Side-chain changes in a minibinder against UPF0102 protein HKN18_11740

The target, UPF0102 protein HKN18_11740 from Paracoccaceae: MTGLANYHNGLAAEDAVELHYKRAGIEIFEERWRGAGGEIDLIGRDSDGLVFVEVKRSKTFARAAESLSRRQLSRIMLSAEDYVERMFPGQLVNMRIDLAMVDTSGQIKVLQNISIL

The starting 76-residue minibinder: DRVEIASRVERGPGRSARLIVEISYAGRMYLLVVPFEAGDNDRAEDRANADPDKAPPSLQPALAQVRAATRDLLRQ

The binder's third strand made backbone hydrogen bonds with target G90, V93 and M95. Its sheet lay against a target helix carrying nonpolar M77 and V84 and acidic E81, D82 and E85, while its second helix reached the target loop residue L92. Below, D48 and all residues numbered above 76 are the target's, and the rest are the binder's. All structures and binding outcomes here were computed, and none was measured.

The first mutant was I20N+Y30S+Q65N. I20 had rested on target E81, Y30 had covered L92, V93 and N94, and Q65 had grazed G90. It was inferior to the start by the score. N20 hardly reached E81, and S30 hydrogen bonded to N94 but lost V93. Reduced packing probably hurt, though no single change can be blamed.

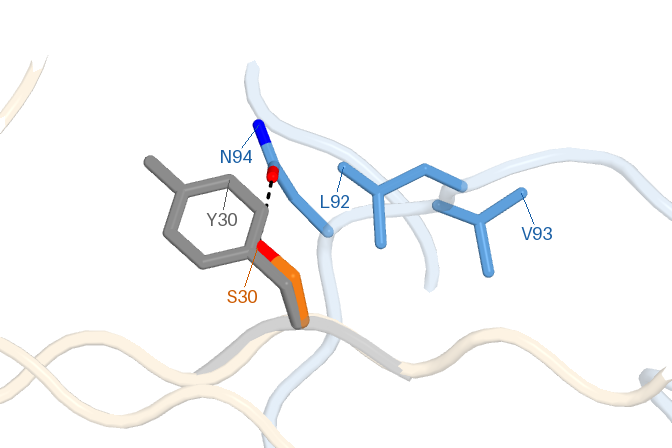
Y30S beside target L92, V93 and N94, with the old side chain gray, the new one orange and target residues blue. Only one of the repeated predictions is pictured each time, with dashes for its possible hydrogen bonds; a bond that most other predictions lack is treated as absent in the text.

L31S changed a third-strand leucine nestled among target M77, E81, V84 and M95. By the score, this was inferior. Serine kept the backbone pairing with V93 but lost M77 and E81, suggesting that it underfilled a largely nonpolar pocket.

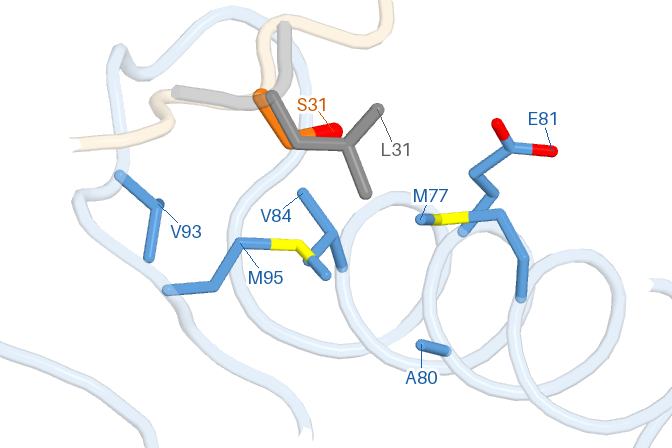
L31S among target M77, E81, V84 and M95.

R28E reversed the charge of a third-strand arginine paired with target D48. The score was about level. Glutamate hydrogen bonded to N94 instead, so the salt bridge looked dispensable.

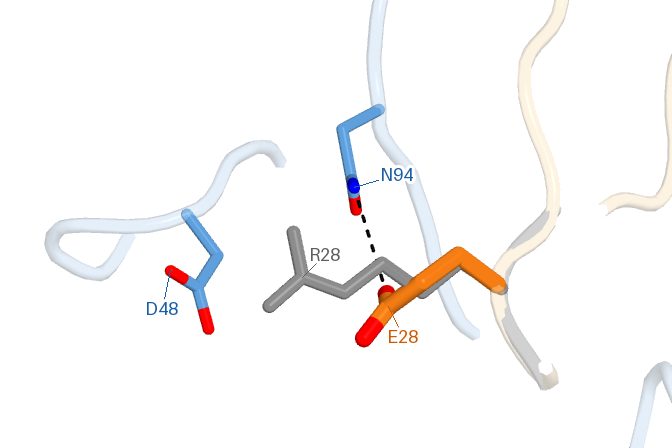
R28E with target D48 and N94.

R8K+R18Y+R28H replaced arginines across the sheet, where R8 had paired with target E81, R18 with D82 and E85, and R28 with D48. The mutant was comparable to the start, which remained the running best. K8 kept its salt bridge, Y18 lay against E85, and H28 hydrogen bonded to N94, perhaps offsetting the lost charge pairs.

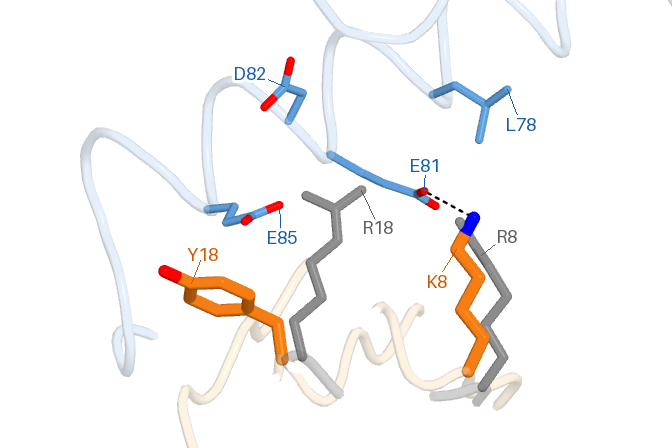
R18Y and R8K near target E81, D82 and E85.

Next came E22R+M29R. E22, on the second strand, had touched target M77 while sitting near the like charge of E81, and M29 had contacted M77, M95 and I116. The pair was superior by the score and became the running best. R22 formed a salt bridge with E81, while R29 kept its backbone hydrogen bonds but lost methionine's packing. Relief of repulsion at position 22 is the likeliest reason, although neither change was tested alone.

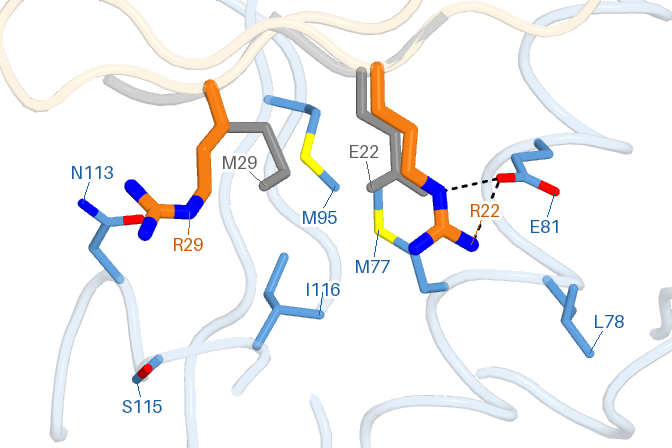
M29R and E22R with target M77, E81, M95 and I116.

In R8K+R22V+A69S, both arginines had paired with target E81, R22 had also touched M77, and A69 on the second helix had met L92. The result was inferior to the running best by the score. K8 and S69 kept their partners, but V22 left M77 and E81 for L117. Since R8K had been tolerated earlier, valine's short reach is a plausible cause.

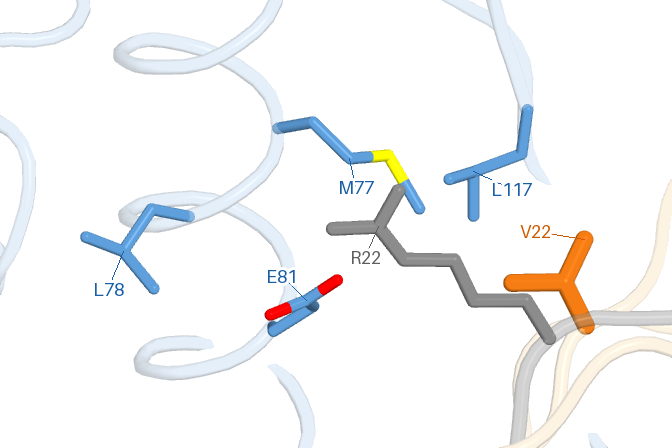
R22V near target M77, E81 and L117.

D51A removed a first-helix charge that had no lasting contact with the target. The score hardly moved, consistent with alanine making no steady contact either.

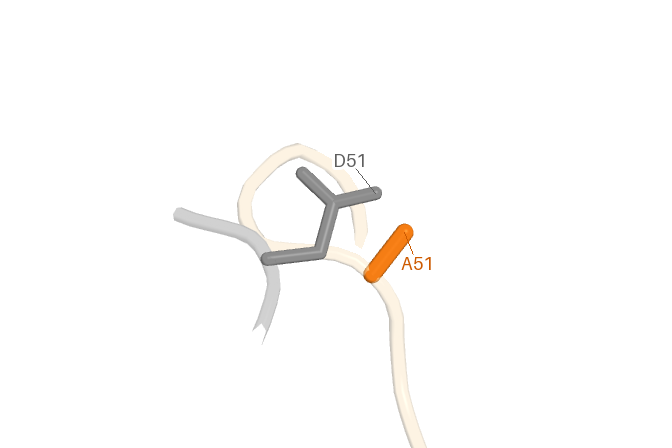
D51A, with no target residue near enough to draw.

S24F+R28S+R29L changed a second-strand serine with no steady partner, the arginine paired with target D48, and the arginine whose backbone bonded to M95. It roughly tied the running best. L29 settled against M77 and M95, while F24 only brushed I116 and S28 grazed N94. Packing lost at L31 and V33 may have cancelled any gain.

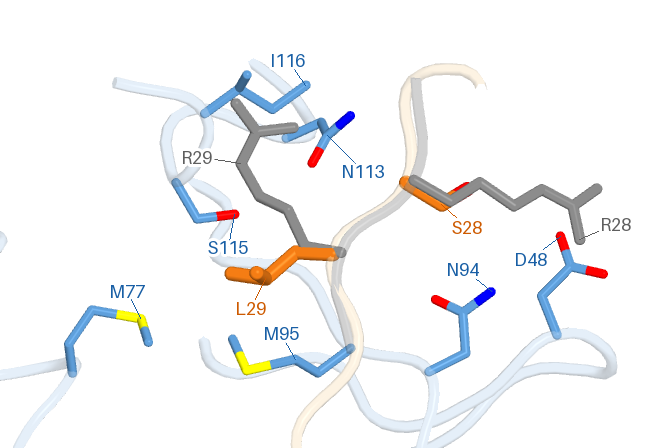
R29L and R28S with target D48, M77, N94 and M95.

R18H replaced the second-strand arginine that bridged target D82 and E85. This was neither superior nor inferior by the score. Histidine lay against E85 and hydrogen bonded to it, apparently an adequate substitute.

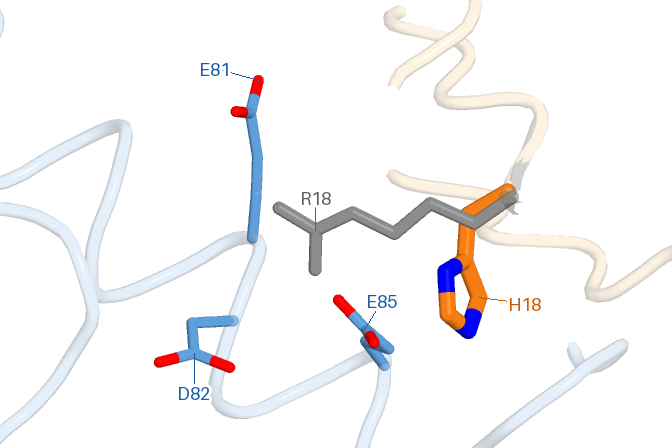
R18H beside target E81, D82 and E85.

R28S+R29M+V34I lay entirely on the third strand, where R28 had paired with target D48, R29 had bonded through its backbone to M95, and V34 had skimmed G90. Superior by the score, this mutant became the running best. The restored methionine reached M95, S115 and L117, whereas S28 and I34 made only glancing contact. Its flexible nonpolar chain may suit that patch, but the three changes share the credit.

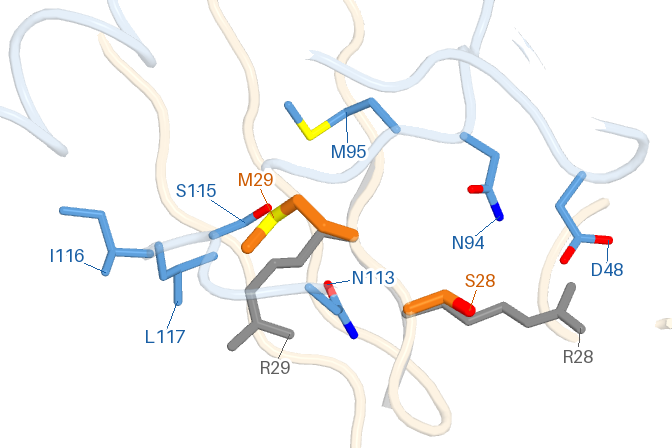
R29M and R28S with target D48, M95, S115 and L117.

P52F replaced a first-helix proline that had no steady target contact. It was superior by the score and was carried forward. F52 leaned on target L92 and neighboring D51 reached Q91, although P35, Q65 and A69 lost contacts with that loop. Covering L92 with a larger nonpolar side chain probably helped, and removing proline may also have let the helix adjust.

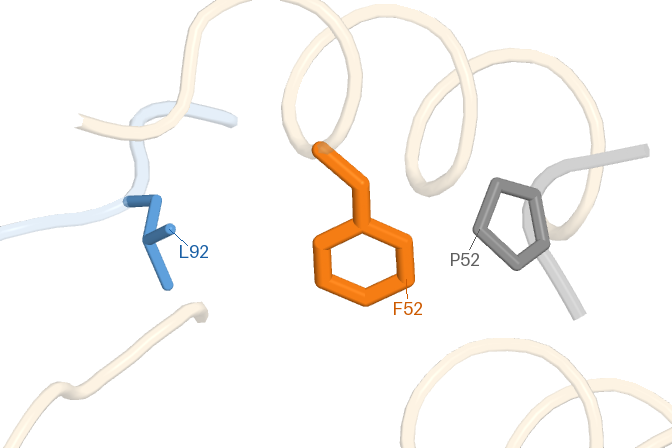
P52F beside target L92, with the old binder laid onto the new pose.

Before R22N+V33N, R22 had touched target M77 and L117 and paired with E81, and V33 had sat against E81, V84 and E85. By the score, the mutant was far inferior. N22 scarcely reached the helix, and N33 kept E85 and its backbone bond to G90 but lost E81 and V84. Short polar side chains seemed poor cover for this surface, though the cost of each is unknown.

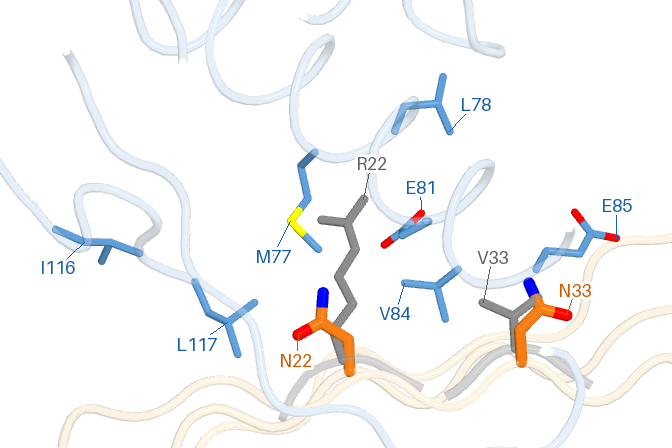
V33N and R22N with target M77, E81, V84 and E85.

R22L+F52L put leucine in place of that same arginine and of the phenylalanine on target L92. It came out about even with the running best. L22 kept M77 and L117 without a salt bridge, and L52 still met L92. This suggests that packing on M77 without repelling E81 mattered more at position 22 than positive charge.

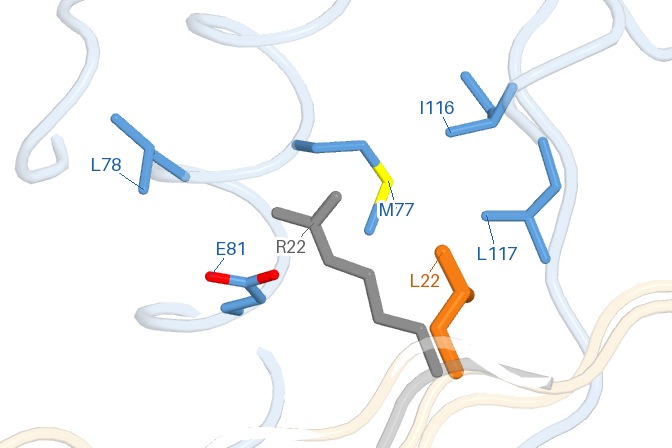
R22L near target M77, E81 and L117.

In R8L+Y30I+P35R, R8 had paired with target E81, Y30 had covered L92 and N94, and P35 had just reached E85. The combination proved far inferior by the score. L8 had no steady contact, I30 kept tyrosine's partners, and R35 gained a salt bridge with E85. Losing the charge at position 8, the ring at 30 or proline's rigidity at 35 could each have contributed.

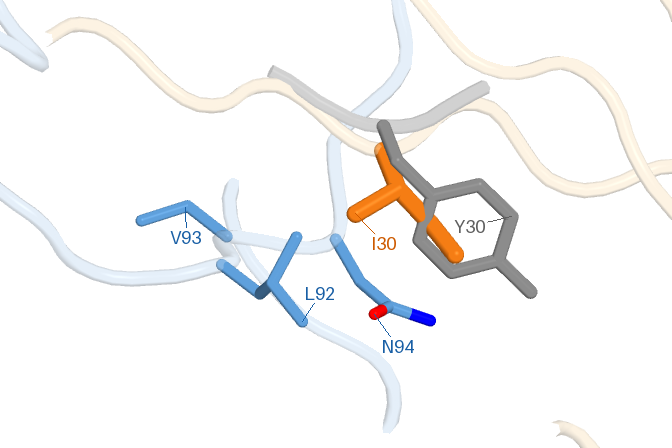
Y30I beside target L92, V93 and N94.

L31F enlarged the leucine now surrounded by target A80, E81, V84 and M95. This single change was far inferior by the score. Phenylalanine kept those neighbors and added M77, so its own contacts do not explain the result. The ring may have displaced the sheet, as A6 lost target L117 and R18 lost D82.

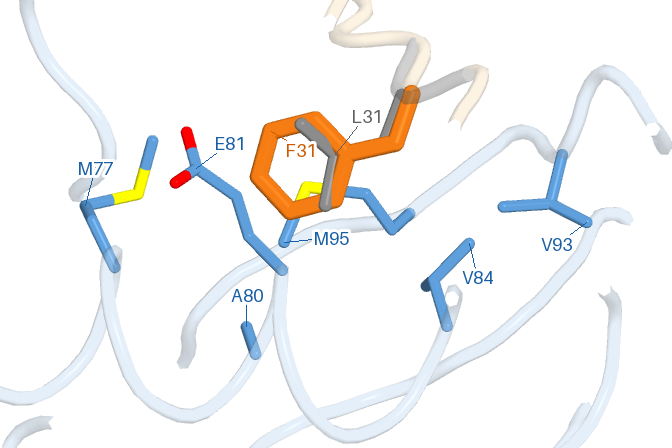
L31F among target M77, A80, E81, V84 and M95.

E4I+R18D+I34S changed E4, which had brushed target L117, R18, which had bridged D82 and E85, and I34, which had grazed G90. The score stayed about the same, and the running best stood. I4 packed against L117, D18 touched E85 despite their like charges, and S34 remained peripheral. New packing may have balanced the poorer electrostatics.

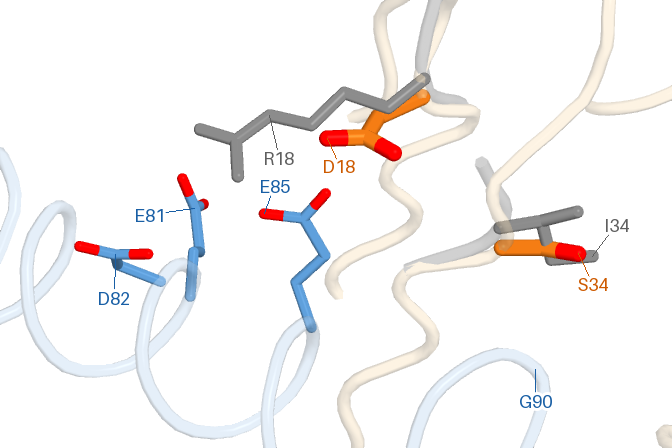
R18D and I34S with target D82, E85 and G90.

L31Y put tyrosine in place of the leucine among target A80, E81, V84 and M95. It was far inferior to the running best by the score. Y31 kept the backbone pairing with V93 but lost A80 and M95, consistent with a pocket too tight for an aromatic ring.

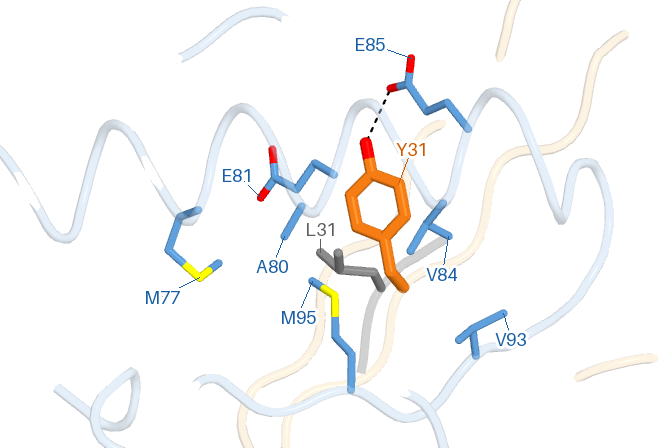
L31Y among target A80, E81, V84 and M95.

The best design overall was the P52F mutant, which carried E22R+R28S+V34I+P52F relative to the start. It was far superior to the start by the score, and its interface was predicted with confidence.

Its sequence: DRVEIASRVERGPGRSARLIVRISYAGSMYLLVIPFEAGDNDRAEDRANADFDKAPPSLQPALAQVRAATRDLLRQ

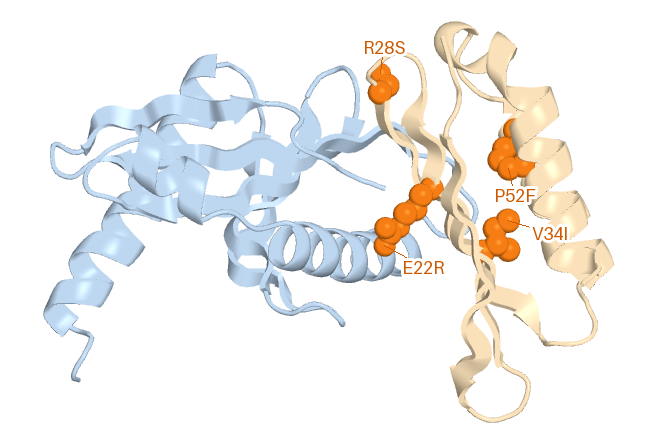
The final complex, with the target pale blue, the binder pale orange and side chains that differ from the start as orange spheres.

For this target, the predictions favored a strand paired with target G90, V93 and M95 and carrying well-fitted nonpolar side chains. Leucine at binder position 31 was the clearest preference, since serine was inferior and both aromatics far inferior. Methionine at 29, tyrosine at 30 and valine at 33 also looked worth keeping, on evidence from combined changes. Target L92 was best covered by a sizeable nonpolar residue at 52, either phenylalanine or apparently leucine.

Near target E81, the predictions favored arginine or leucine at 22, reaching M77, and possibly a positive residue at 8. Positions 18 and 28 accepted varied chemistry. For predicted binding, the things to avoid were a ring or a small polar residue at 31 and, less certainly, an acid or a short side chain at 22 and small polar replacements at 30 and 33.